The binder covers a mostly helical face of a bacterial plasmid stabilization system protein, along with a strand near the start of that chain. This target surface mixes hydrophobic side chains with charged ones.

Target sequence: MKLLVDPEALVEARNAAFYEDSQPGLGKAFLASVEVATEEIVRHPLMWRRIKGRFRRYLIPRFPYGLIYAIHENTIYVAAVMHLKRKPGYWIARTRRSLS

Starting binder, a 93-residue miniprotein: MDFFDEVFSVLKEKDSSAEEKAKKVAKILGKYYKDSDKVEKFIEEILSSDDAKEEIAAARKLMKVLSNEINEKKARSAFILALALLYSKYKNR

Co-folded model of the target and the binder:
Amino acid sequence: MKLLVDPEALVEARNAAFYEDSQPGLGKAFLASVEVATEEIVRHPLMWRRIKGRFRRYLIPRFPYGLIYAIHENTIYVAAVMHLKRKPGYWIARTRRSLS
Amino acid sequence: MDFFDEVFSVLKEKDSSAEEKAKKVAKILGKYYKDSDKVEKFIEEILSSDDAKEEIAAARKLMKVLSNEINEKKARSAFILALALLYSKYKNR
Repeated sequence: MKLLVDPEALVEARNAAFYEDSQPGLGKAFLASVEVATEEIVRHPLMWRRIKGRFRRYLIPRFPYGLIYAIHENTIYVAAVMHLKRKPGYWIARTRRSLS
Repeated sequence: MDFFDEVFSVLKEKDSSAEEKAKKVAKILGKYYKDSDKVEKFIEEILSSDDAKEEIAAARKLMKVLSNEINEKKARSAFILALALLYSKYKNR
């Protein structure tokens, strides 16, 4: 099982960690939660429900973000680290660039 | 989270250069993965660059190199390492 992370998802995760770090320690806590989330989706890729097309959302505990991923063959593709107030679907265009 | 804590401890050092930090992080990775000169180079590029586009490009290269050693643990570690490097550098600017 491979893990691919879209460059824009990496940017989103970094920006989220920085924003959360407005309180001391929360940036590091966010990174730890992303690590757990990544472990969970790799170990149990089908556990979380689809939210749009083939994409699923892992809700990151205690932070208002979701890890948006899809499964293609033996690959888990992380398309976004999405703030929950954003409209779902903006990351679909990324799929054309990353999975082609 | 011992691996992540070791890396984060190195990245917090106030008096070490980007080159020194990259060597230490690459040495930590050697405990868990076989390493190449490319890994140390990309870590140094992330830590030393002043251009956000170059930082993200170096982080992508690092993730790609580490993800080619395929198992679940290594693939997760590549993503988290790239995030830790970018976060630590951004926080310390």

Nothing here is measured: the structures are computed, and every effect on binding is a model's judgement of the interface. Each round alters the incumbent, the best design so far. Residues belong to the binder unless marked as the target's.

## Round 1: positions 79 and 84

What happens with leucine in place of Phe79 and glutamine in place of Ala84?

Prediction: The pair diminishes binding. Phe79, in helix 5, rests against target Val5, Leu10, Val34 and Thr38, while Ala84 only grazes target Leu31. The variant cannot be placed reliably, so its contacts offer no explanation.

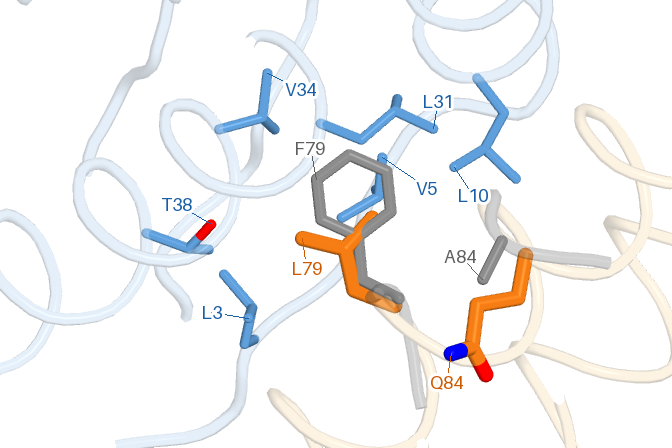
Leucine in place of Phe79 and glutamine in place of Ala84, with old side chains gray, new ones orange and target residues, including Leu10, Leu31 and Val34, blue. Throughout, dashed lines are the polar contacts of just the one model drawn; only those that persist from model to model count as bonds in the text.

## Round 2: positions 12 and 87

How about aspartate in place of Lys12 and phenylalanine in place of Tyr87?

Prediction: Affinity is higher, and both substitutions stay. In helix 1, Asp12 turns a like-charge encounter with target Lys28 into a salt bridge. In helix 5, Phe87 gives up a hydrogen bond to target Asp21 but keeps the tyrosine's packing and adds target Phe18. Either change could be responsible.

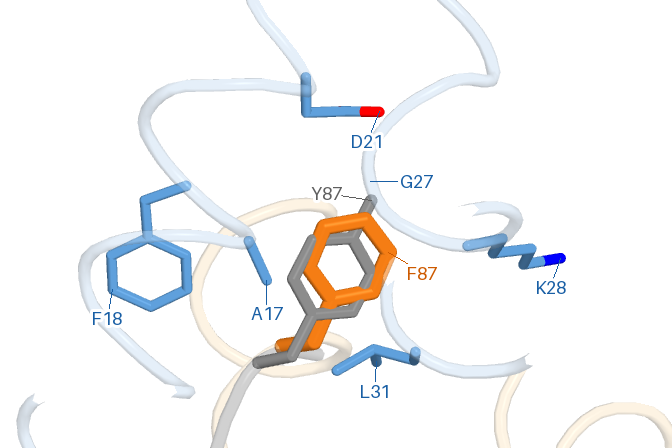
Phenylalanine in place of Tyr87, near target Ala17, Phe18 and Asp21.

## Round 3: position 8

What does tryptophan in place of Phe8 do?

Prediction: It boosts binding and joins the incumbent. Both rings lie against target Lys28 and Leu31; the larger one plausibly covers them more fully.

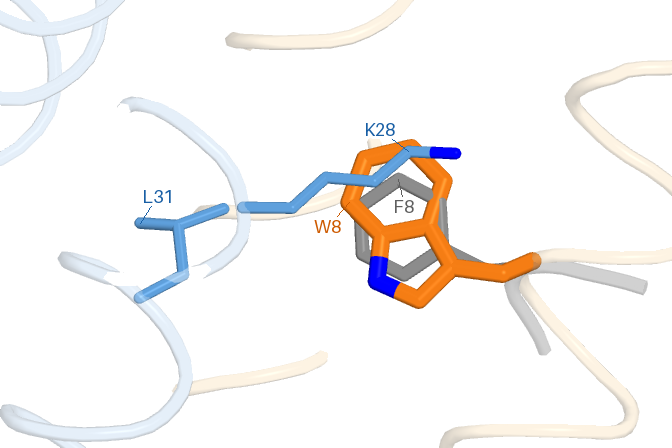
Tryptophan in place of Phe8, beside target Lys28 and Leu31.

## Round 4: positions 4 and 12

What follows from tyrosine in place of both Phe4 and Asp12?

Prediction: Affinity is lower. Tyr4 leans on target Glu35, which Phe4 only brushes, but Tyr12 hardly reaches target Lys28. Losing that salt bridge may outweigh the added packing.

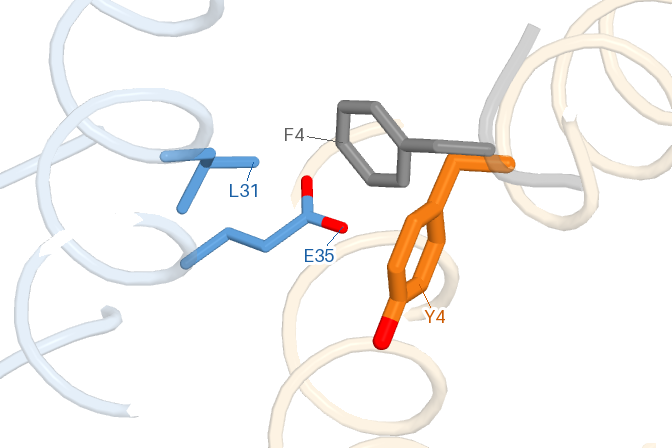
Tyrosine in place of Phe4, near target Leu31 and Glu35.

## Round 5: positions 76 and 86

How does the binder fare with glutamate in place of Arg76 and tyrosine in place of Leu86?

Prediction: This helix 5 pair is very harmful. Arg76 contacts target Leu3, Thr38, Glu39 and Val42, and Leu86 meets target Leu10 and Arg14. Charge repulsion or crowding is conceivable, but the variant yields no trustworthy arrangement to inspect.

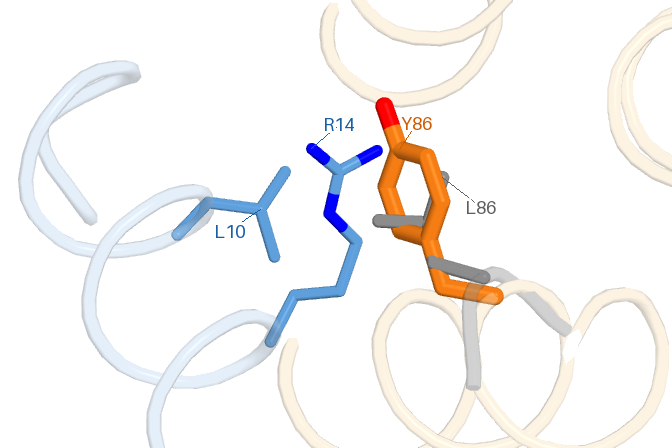
Tyrosine in place of Leu86, with target Leu10 and Arg14.

## Round 6: position 76

Does lysine in place of Arg76 matter?

Prediction: It diminishes binding despite preserving the charge. Lysine retains target Thr38 and Glu39 but loses target Leu3 and Val42, and Phe79 parts from target Thr38. Arginine's reach and broad tip seem to count.

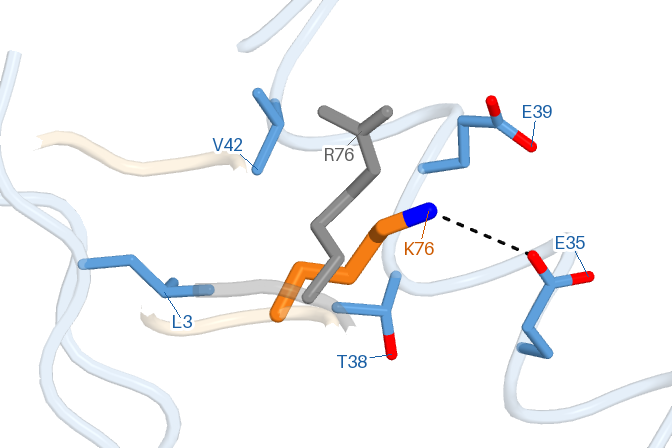
Lysine in place of Arg76, near target Leu3, Thr38, Glu39 and Val42.

## Round 7: positions 79 and 86

What about histidine in place of Phe79 and glycine in place of Leu86?

Prediction: Affinity is much lower. The more polar His79 loses target Leu10 and Val34, while Gly86 loses target Leu10 and Arg14. Both probably uncover hydrophobic surface, and glycine may also loosen the helix.

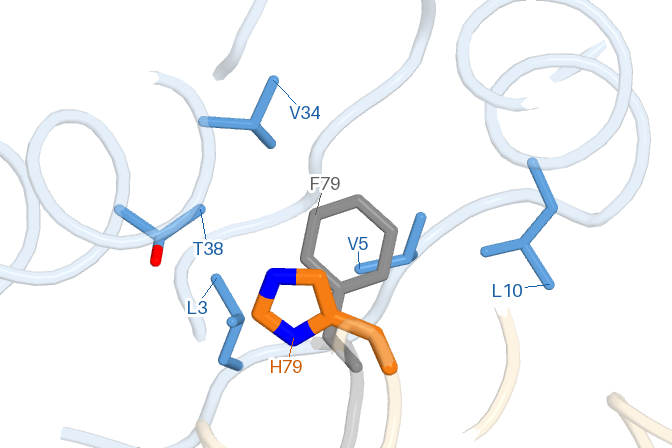
Histidine in place of Phe79, near target Val5, Leu10, Val34 and Thr38.

## Round 8: positions 60 and 75

What comes of aspartate in place of Arg60 and glutamine in place of Ala75?

Prediction: The pair is helpful and is kept. Asp60, in helix 4, only skims target Pro7, where arginine packs. Gln75, in helix 5, reaches further than alanine, meeting target Lys2 and hydrogen-bonding to the backbone of target Leu3. That bond may explain the gain, though neither substitution is tested alone.

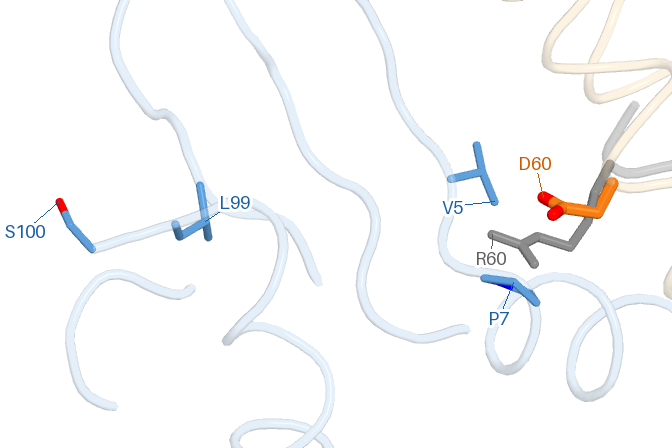
Aspartate in place of Arg60, near target Val5 and Pro7.

## Round 9: position 90

What is the effect of glutamate in place of Tyr90?

Prediction: It boosts binding and carries forward. Both side chains, late in helix 5, touch target Phe18, so the contacts leave the gain unexplained. Attraction to nearby target Arg14 is one possibility.

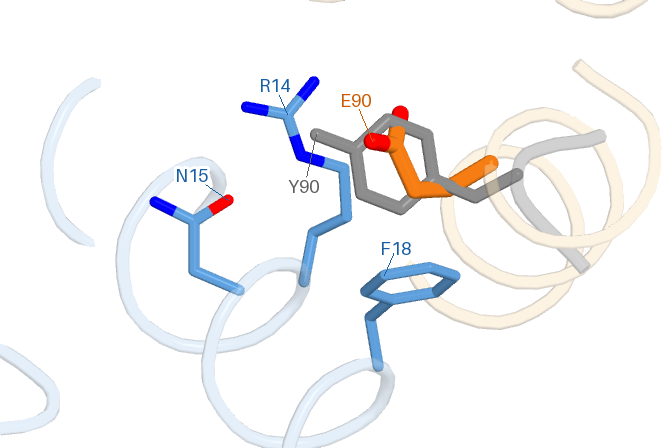
Glutamate in place of Tyr90, near target Arg14 and Phe18.

## Round 10: position 90

And arginine in place of Glu90?

Prediction: Affinity is far lower. Contact with target Phe18 persists, but a positive charge now sits beside target Arg14, and Lys91 loses its salt bridge to target Asp21. Together, the three side chains tried suggest a preference for negative charge.

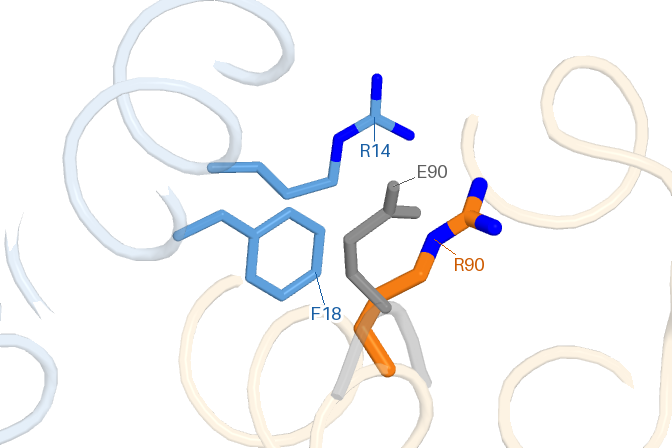
Arginine in place of Glu90, beside target Arg14 and Phe18.

## Round 11: positions 72 and 84

What happens with aspartate in place of Glu72 and lysine in place of Ala84?

Prediction: The pair is harmful. Glu72, in helix 5, hydrogen-bonds to the backbone of target Met1 and rests on target Val42; aspartate seems too short for either job. Lys84, like alanine, scarcely meets target Leu31, though it could share the blame.

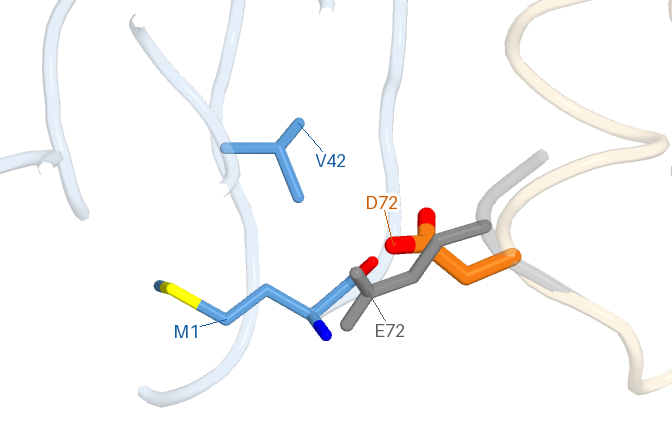
Aspartate in place of Glu72, near target Met1 and Val42.

## Round 12: positions 4 and 86

How about lysine in place of Phe4 and glutamate in place of Leu86?

Prediction: Binding diminishes. Lys4 adds a salt bridge to target Glu35, and Glu86 one to target Arg14, where their predecessors simply pack. However, Glu72 loses its hydrogen bond to target Met1, and the bridges may not repay the cost of stripping water from the charges.

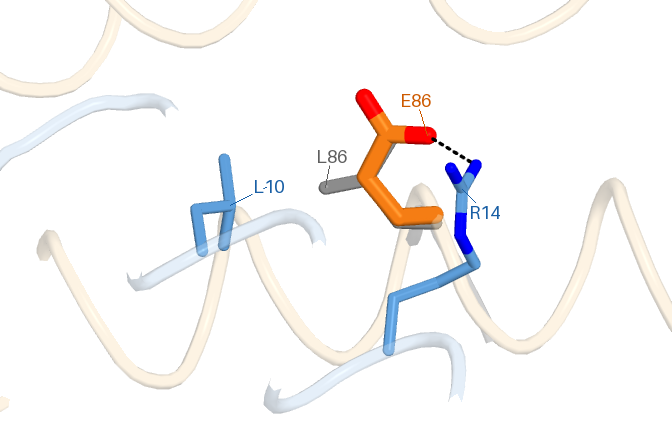
Glutamate in place of Leu86, beside target Leu10 and Arg14.

## Round 13: positions 67 and 77

What do alanine in place of Ser67 and aspartate in place of Ser77 bring?

Prediction: Affinity is higher, and both enter the incumbent. Neither serine nor Ala67 has a lasting target contact, and Asp77 sits near a like charge, target Glu35, so their contacts do not explain this. Gln75 gains packing against target Leu3, and alanine may steady helix 4.

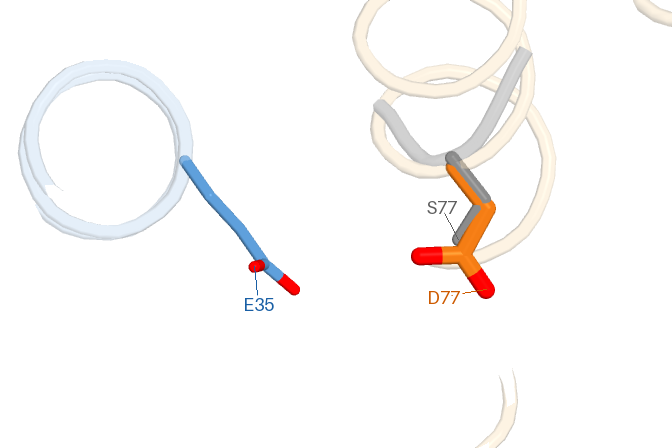
Aspartate in place of Ser77, near target Glu35.

## Round 14: positions 12 and 87

What results from glutamate in place of Asp12 and methionine in place of Phe87?

Prediction: Binding diminishes sharply. Glu12 keeps the charge but loses the salt bridge to target Lys28. Met87 holds target Ala17 and Gly27 while releasing target Phe18, Asp21 and Leu31. Both losses probably contribute.

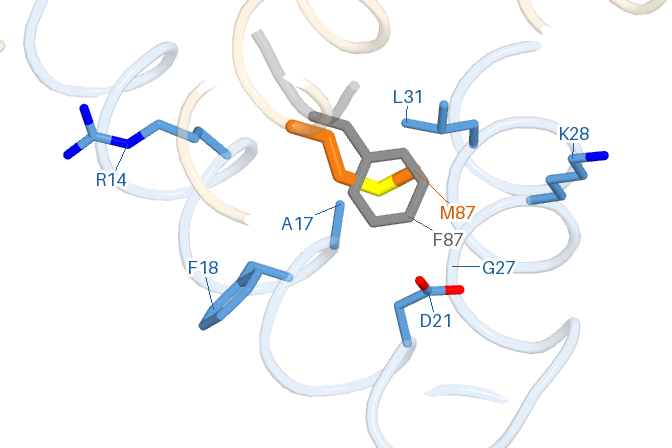
Methionine in place of Phe87, near target Ala17, Phe18 and Gly27.

## Round 15: positions 8 and 87

How do tyrosine in place of Trp8 and asparagine in place of Phe87 fare?

Prediction: They are very harmful together. Tyr8 loses target Leu31, and Asn87 trades all the ring's packing for a hydrogen bond to target Asp21, apparently a poor exchange on this largely nonpolar patch.

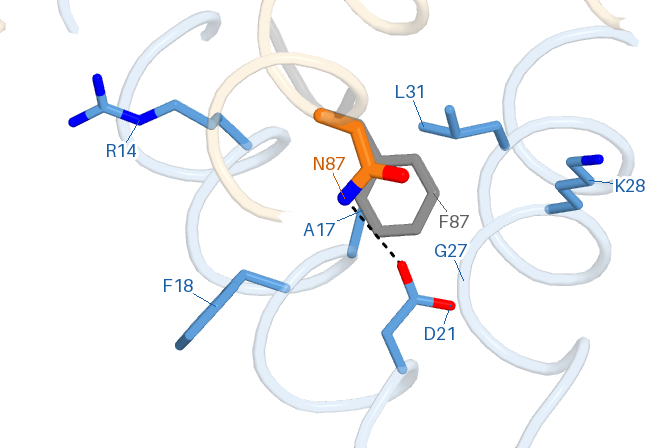
Asparagine in place of Phe87, near target Ala17, Asp21 and Leu31.

## Round 16: position 87

What does methionine in place of Phe87 do alone?

Prediction: Affinity is lower. Methionine keeps most of the ring's neighbours but misses target Phe18, suggesting that a flat aromatic fits better. The drop is smaller than in round 14, which implicates Glu12 there too.

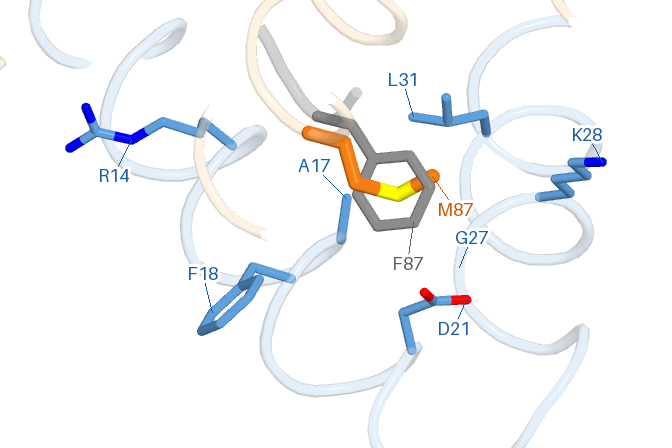
Methionine in place of Phe87, with target Phe18, Asp21 and Leu31.

## What the predictions favor

The best design comes from round 13, with predicted binding far stronger than at the start. It carries Trp8, Asp12, Asp60, Ala67, Gln75, Asp77, Phe87 and Glu90.

Its sequence: MDFFDEVWSVLDEKDSSAEEKAKKVAKILGKYYKDSDKVEKFIEEILSSDDAKEEIAAADKLMKVLANEINEKKQRDAFILALALLFSKEKNR

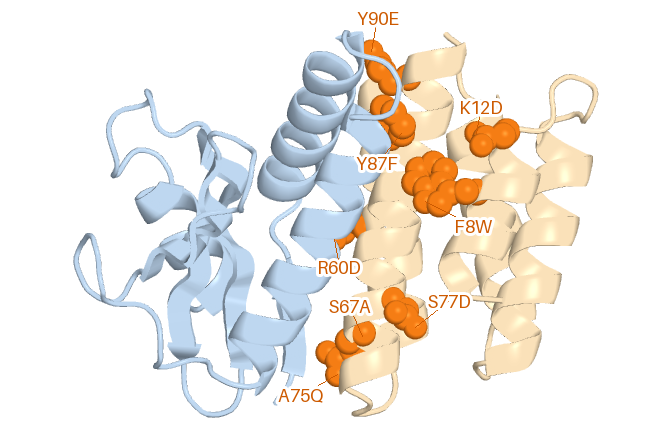
The whole final complex, with the target pale blue, the binder pale orange and side chains that differ from the start as orange spheres.

The predictions favor a hydrophobic centre along helix 5: Phe79 against target Val5, Leu10 and Val34, Phe87 against target Ala17, Phe18 and Leu31, and Ile80, Leu83 and Leu86 between them. Ile56 and Met63 add packing from helix 4, as does a large ring at position 8 from helix 1.

Around that centre, they favor aspartate at 12 facing target Lys28, glutamate at 90 near target Arg14, and arginine at 76. Lys91 pairs with target Asp21, while the long polar side chains of Glu72 and Gln75 reach the target's backbone.

They disfavor arginine at 90, lysine at 76 and methionine at 87. Paired substitutions also argue, less directly, against shortening Glu72 or exchanging hydrophobic side chains at 79, 86 and 87 for polar ones, even when a new hydrogen bond or salt bridge appears.